Scientist: The target is a DUF503 domain-containing protein from Desulfurobacteriaceae: MAAAIGFLEVHLRIPEAHSLKEKRGVVKRIIERLKNKFNVSVSEIGEQDKWQSSVIGVVTIASSKKVVDATLEKVVVYIEDLYPGKVINYYKEIF

The starting antibody Fv is: VH: QVQLVQSGAEVKKPGASVKVSCKAFGYTFTDFVMHWVRQAPGQGLEWVGWIIPESGLTNYAQKFQGRVTMTRDTSISTAYMELSRLRSDDTAVYYCARGLIFDKNSGIWGQGTMVTVSS VL: DIQMTQSPSSVSASVGDRVTIACRASESIKYFLNWYQQRPGKAPQLLIYAASLLDSGVPSRFSGSGSGTDFTLTINSLQPEDFATYYCQQKAGGIYTFGGGTKLEIK

Predicted complex (target, then binder):
Amino acid sequence: MAAAIGFLEVHLRIPEAHSLKEKRGVVKRIIERLKNKFNVSVSEIGEQDKWQSSVIGVVTIASSKKVVDATLEKVVVYIEDLYPGKVINYYKEIF
Amino acid sequence: QVQLVQSGAEVKKPGASVKVSCKAFGYTFTDFVMHWVRQAPGQGLEWVGWIIPESGLTNYAQKFQGRVTMTRDTSISTAYMELSRLRSDDTAVYYCARGLIFDKNSGIWGQGTMVTVSS
Amino acid sequence: DIQMTQSPSSVSASVGDRVTIACRASESIKYFLNWYQQRPGKAPQLLIYAASLLDSGVPSRFSGSGSGTDFTLTINSLQPEDFATYYCQQKAGGIYTFGGGTKLEIK
């Protein structure tokens, strides 16, 4: 039996944000929606002080790498469906 | 239940404008992007643009820049698409469509609005 | 805007056949690709997202593969309800582009 752990970094650009408060509002909404939709642990892990960028970290666990990989890809698609064009890159690692 | 209900068919002359509405039911309108897609008779799907109802931010396909305006009224959960300077090749069914969700029935589309442009 | 080239434009096949439909993007779209099915007179329905992930309730005879610029949709063991038009759609960079469509007809 093998458990798989997935880590995902999602790099966001939010050019319409004109204050830190506006950026944090968008990020908070994304985090809350991810927690409600997926079995994940999620937080902002980088660029917390930037008005127009953010890095969100996501962790999940399942019984196979295939399931973990699918979950992380669904997270990315979901973010793009909420805020089209905001995901500028993402990186994942499955253990 | 989640659905999108569009305004009725329109017949227009070349040079006119048309404004199609799309009212959302059964979900929080501001939670998801609204897309507009059209399909001319016997032809394929063509993306027109999207609007983020929360902010009003839009993005349009290059082909429609300068002729299309997408708006929304969040108080009545309704999105609008207005296309101006109509030509006969704008004759199509225009759909509104909500973005992807990972529940049952993802990818919710309106019933379509036929816009006919003829002299 | 990114161009999507879809081939073939039509295909004739029999129930039980395996069919493969191709889609090529003019530049890399990573995994930001959807596949839709459209029956005559109906709005499109999502089949596959993120190039290879089946939407809820889609039969396992449908599969998608590819990344970057080259993508395929495969239908194993065609059923009568699978005769429809199929479209790919890219969604990279906040711009959405459909392929030209592939009409799947009964032989």

Colleague: Every structure and outcome here is a computed prediction, and none has been tested experimentally.

Scientist: With each chain numbered sequentially, what does heavy V33K in CDR-H1 do?

Colleague: It ranks far worse than the parent. The valine rests against target P84, whereas the lysine mutant cannot be placed reliably on the target. A long, charged side chain probably fits poorly against that nonpolar ring.

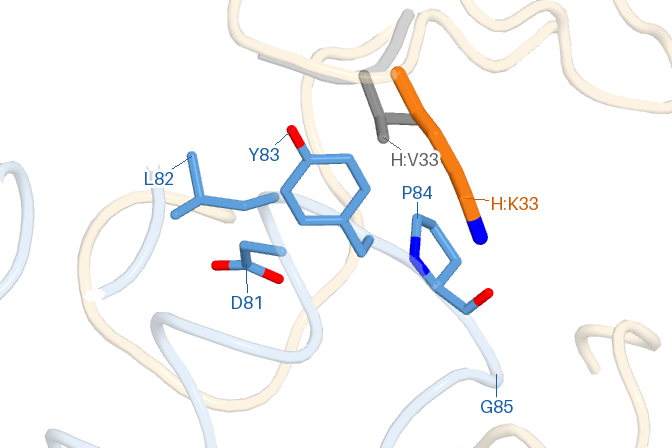
Heavy V33K overlaid on the parent's pose, with the old side chain gray, the new one orange and target D81 through G85 blue. Only one of the repeated predictions is pictured each time, with dashes for its possible hydrogen bonds; the description keeps to bonds found in a majority of the models.

Scientist: What about heavy L57E, in CDR-H2?

Colleague: It is predicted to improve binding and becomes the parent. Leucine lies against target E16. Glutamate keeps that contact, despite the like charges, and adds a salt bridge to target K86. A polar residue may suit these charged loops better.

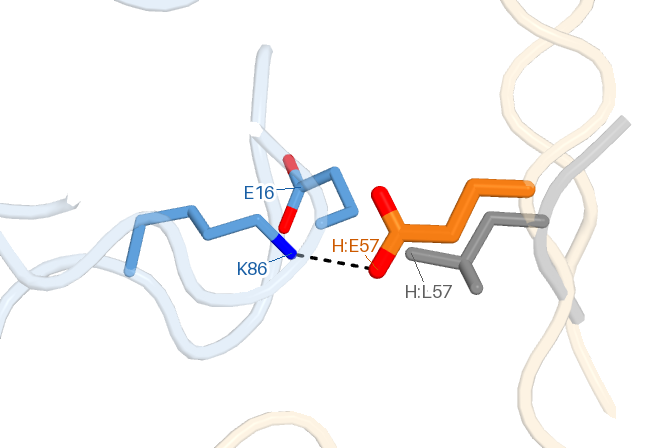
Heavy L57E beside target E16 and K86.

Scientist: And heavy I101R, in CDR-H3?

Colleague: That is predicted to be very damaging, so isoleucine stays. It contacts target V77 in the parent, while the mutant has no dependable pose. Arginine may be too long or too charged for this spot.

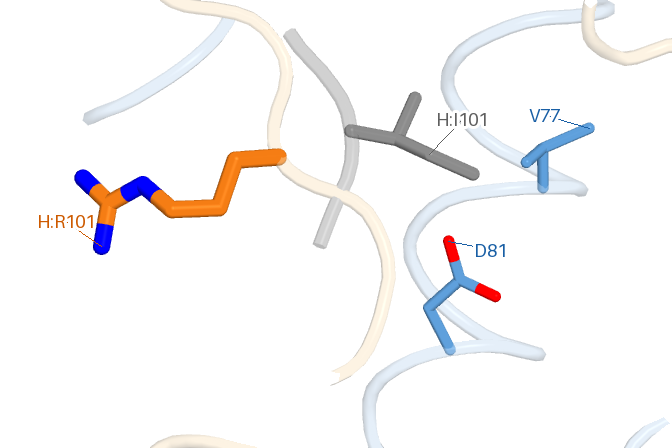
Heavy I101R near target V77 and D81.

Scientist: How does heavy I52F in CDR-H2 fare?

Colleague: It is far inferior by the score and is dropped. Isoleucine sits against target Y83 and P84. With phenylalanine the placement becomes uncertain, suggesting too little room for a ring.

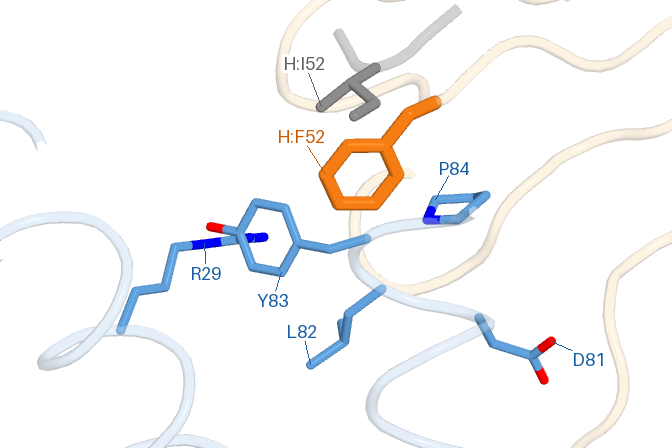
Heavy I52F with target R29 and D81 through P84.

Scientist: What happens with heavy D31E+I101N, in CDR-H1 and CDR-H3?

Colleague: The pair ranks about level, so the parent stays. Heavy E31 touches target R33 and makes a backbone hydrogen bond there, but lacks aspartate's salt bridges to target R29 and R33. Heavy N101 trades contact with target V77 for hydrogen bonds to target K37, and heavy L100 gains contact with target D81. Gains and losses may cancel.

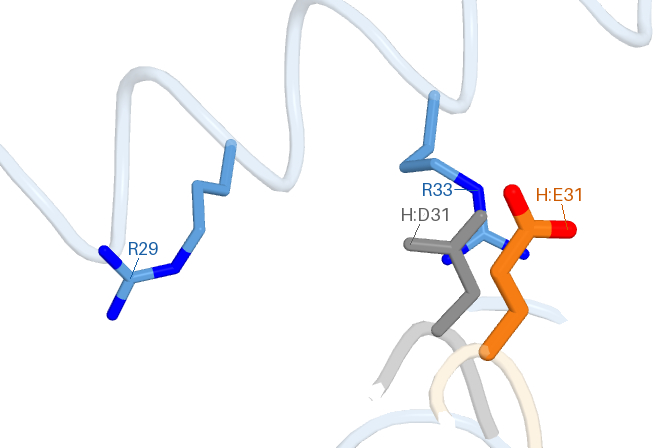
Heavy D31E beside target R29 and R33.

Scientist: And heavy D103Q, in CDR-H3?

Colleague: It is predicted to impair binding, so aspartate stays. Both residues only graze target K37 in this comparison, and heavy I101 even gains contact with target D81. The contacts don't explain the drop, though losing a negative charge near lysine could matter.

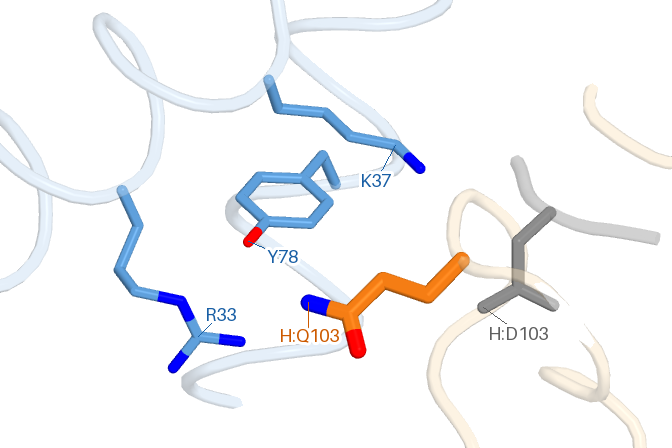
Heavy D103Q with target R33, K37 and Y78.

Scientist: What does heavy V33I do?

Colleague: It ranks far worse and is set aside. Valine nestles against target D81, L82 and P84, but isoleucine yields no trustworthy pose. Since both lysine and this slightly larger hydrophobic residue fare badly, space is probably tight.

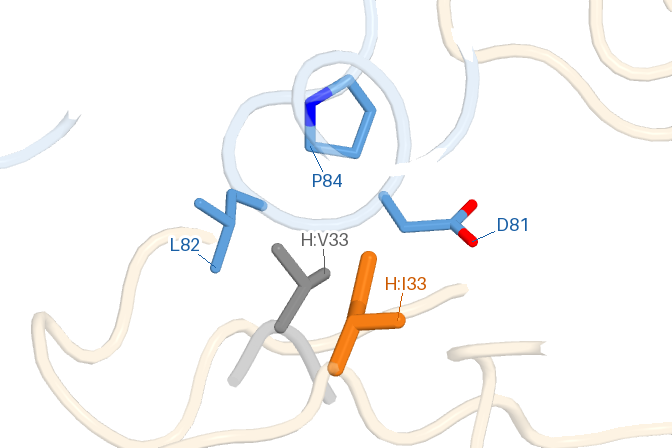
Heavy V33I near target D81, L82 and P84.

Scientist: How about heavy F102W, in CDR-H3?

Colleague: It is inferior by the score, so phenylalanine stays. That ring lies against target K37, F38, K74, V77 and Y78. Tryptophan keeps all of these except V77, perhaps because its larger ring cannot settle as closely.

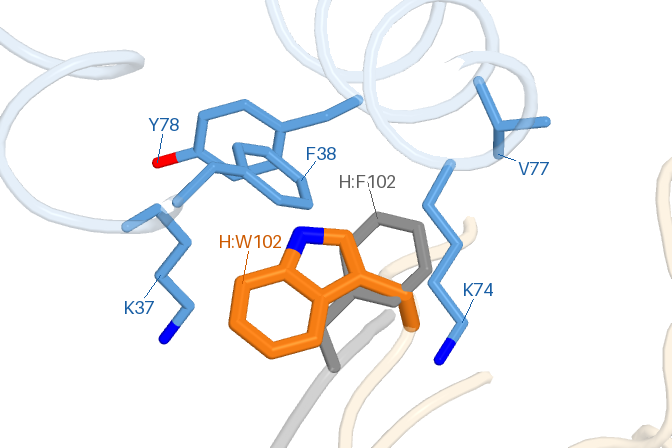
Heavy F102W among target K37, F38, K74, V77 and Y78.

Scientist: What about light Y31L, in CDR-L1?

Colleague: It is predicted to be advantageous and is carried forward. Tyrosine only brushes target Y90, whereas leucine packs against both target E73 and Y90. Light K30 and F32 also gain contact with that target tyrosine, so the smaller side chain may let the loop sit closer.

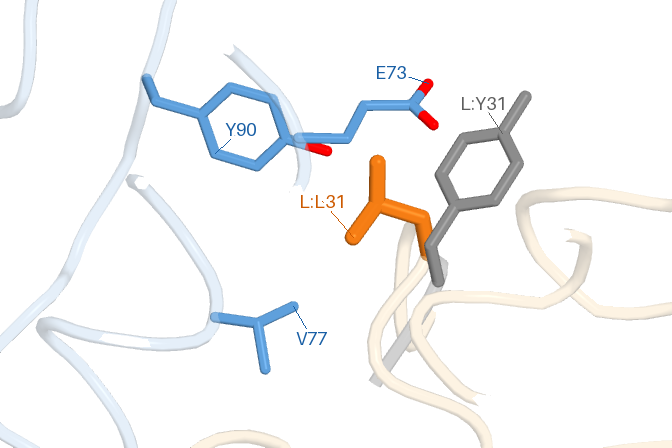
Light Y31L with target E73, V77 and Y90.

Scientist: And heavy E57A + light L53V, the latter in CDR-L2?

Colleague: Together they rank far worse, and neither is kept. Heavy A57 loses the salt bridge to target K86 and makes no lasting contact. Light V53 hardly reaches target K74, which leucine leans on. Light K30 and L31 also lose their packing against target Y90 and E73, respectively. Either shortening, or both, could be responsible.

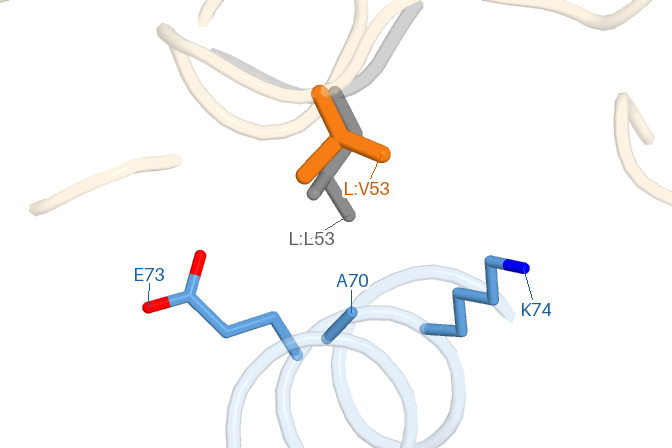
Light L53V near target A70, E73 and K74.

Scientist: What does heavy E57N do?

Colleague: It is predicted to be tolerated, with no clear change, so glutamate stays. Asparagine gives up the salt bridge to target K86 but removes the like charge beside target E16, which it just skims. Light K30 also gains packing against target N89. Polarity at heavy 57 may matter more than the bridge itself.

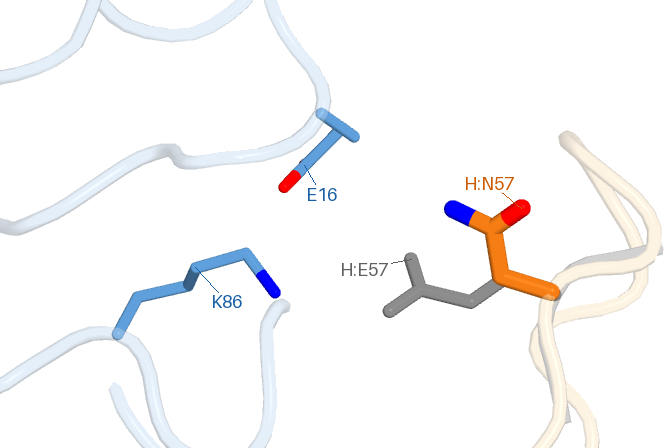
Heavy E57N beside target E16 and K86.

Scientist: How does light K91T in CDR-L3 fare?

Colleague: It is superior by the score and becomes the parent. Lysine forms a salt bridge with target D81, while threonine only grazes target E80, so the direct contacts don't explain the gain. Elsewhere, light Y96 meets target P84 and heavy E57 meets target E16, though heavy F102 leaves target F38. A shorter side chain may help its neighbours settle.

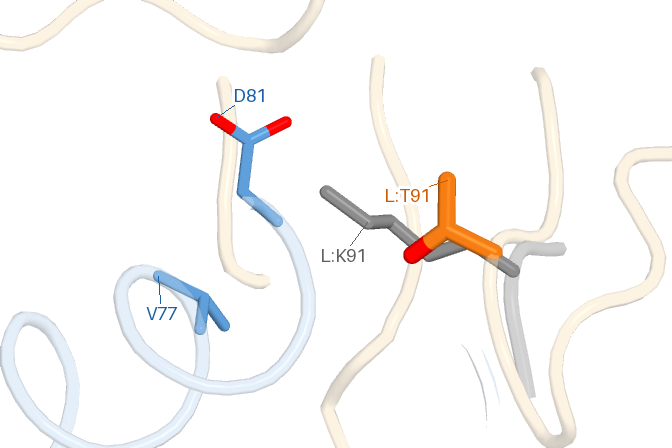
Light K91T with target V77 and D81.

Scientist: And heavy F102M?

Colleague: It ranks about the same, and phenylalanine is retained. Methionine preserves the backbone hydrogen bond to target K37 and the packing against target K74, V77 and Y78, although heavy E54 loses its salt bridge to target R29. Alongside the tryptophan mutant, this suggests that hydrophobic fit matters more than aromaticity.

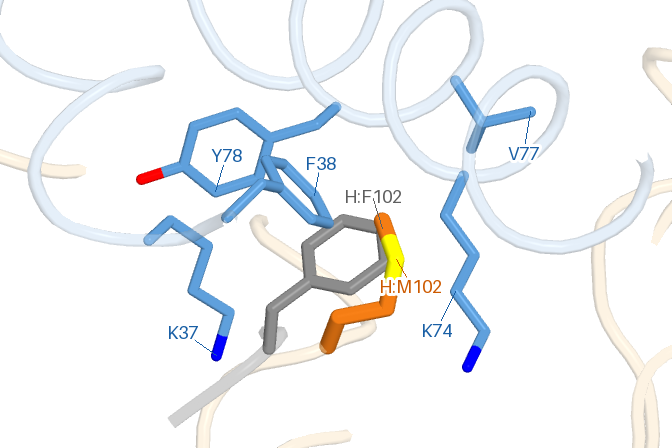
Heavy F102M among target K37, F38, K74, V77 and Y78.

Scientist: What about heavy I101S + light L53F?

Colleague: The pair is predicted to improve binding, and both mutations join the parent. Heavy S101 replaces a faint contact with target D81 by a backbone hydrogen bond to target K37. Light F53 spreads across target A70, E73 and K74, where leucine covers only K74, so a broad ring seems to suit this helix face. Heavy F102 gains target D81, and light L31 exchanges target Y90 for V77. Neither mutation can be credited alone.

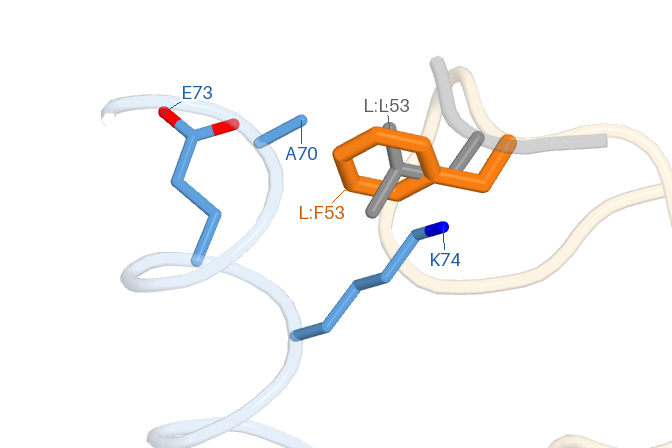
Light L53F near target A70, E73 and K74.

Scientist: What does light A50I in CDR-L2 do?

Colleague: It is predicted to impair binding greatly, so alanine stays. Isoleucine keeps alanine's contact with target V77 and adds target E73, while heavy V33 and I52 gain target D81 and Y83, respectively. However, heavy D31 loses its salt bridge to target R29 and its backbone hydrogen bond to target R33, and heavy E57 no longer rests against target E16. The added bulk may shift the whole Fv.

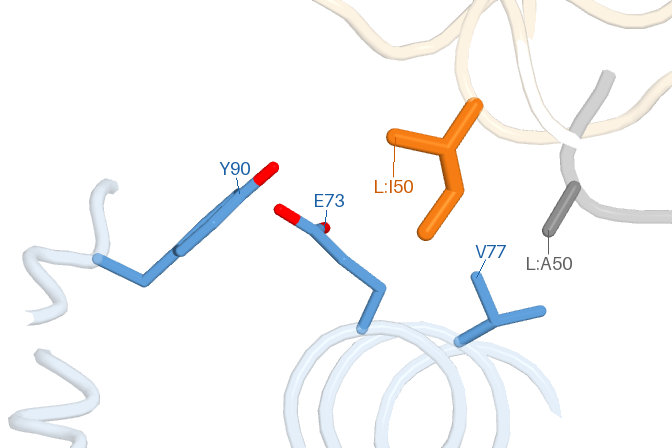
Light A50I with target E73, V77 and Y90.

Scientist: Which design ranks best overall?

Colleague: The one with heavy L57E+I101S and light Y31L+L53F+K91T, which ranks far better than the start and has a confidently predicted interface: VH: QVQLVQSGAEVKKPGASVKVSCKAFGYTFTDFVMHWVRQAPGQGLEWVGWIIPESGETNYAQKFQGRVTMTRDTSISTAYMELSRLRSDDTAVYYCARGLSFDKNSGIWGQGTMVTVSS VL: DIQMTQSPSSVSASVGDRVTIACRASESIKLFLNWYQQRPGKAPQLLIYAASFLDSGVPSRFSGSGSGTDFTLTINSLQPEDFATYYCQQTAGGIYTFGGGTKLEIK

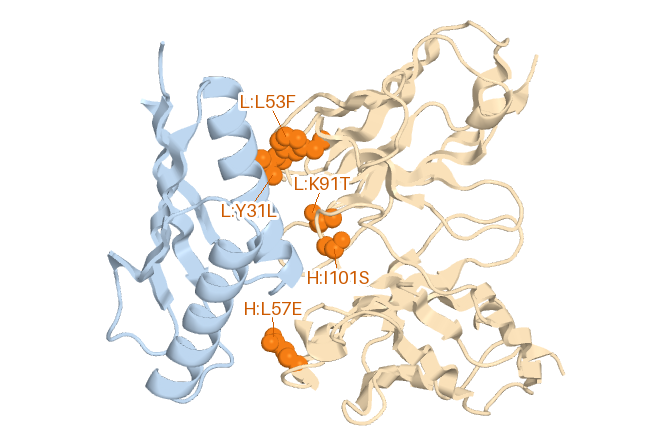
The final complex, with the target pale blue, the binder pale orange and side chains that differ from the start as orange spheres.

Scientist: So what does this target want from a binder?

Colleague: The predictions favor snug hydrophobic packing in two places. Around target P84 sit heavy V33, W50 and I52 and light Y96. Along the helical stretch from target A70 to D81 sit light L31, F32, A50 and F53, with heavy L100 and either phenylalanine or methionine at heavy 102.

Around these patches, the best design sets acidic heavy D31, E54 and D103 against target R29, R33 and K37. The predictions also favor polar glutamate or asparagine at heavy 57, threonine over lysine at light 91, and serine at heavy 101 when paired with light F53.

They argue against enlarging heavy V33, I52 or F102 or light A50, putting arginine at heavy 101, swapping heavy D103 for glutamine, or shortening heavy 57 and light 53 together.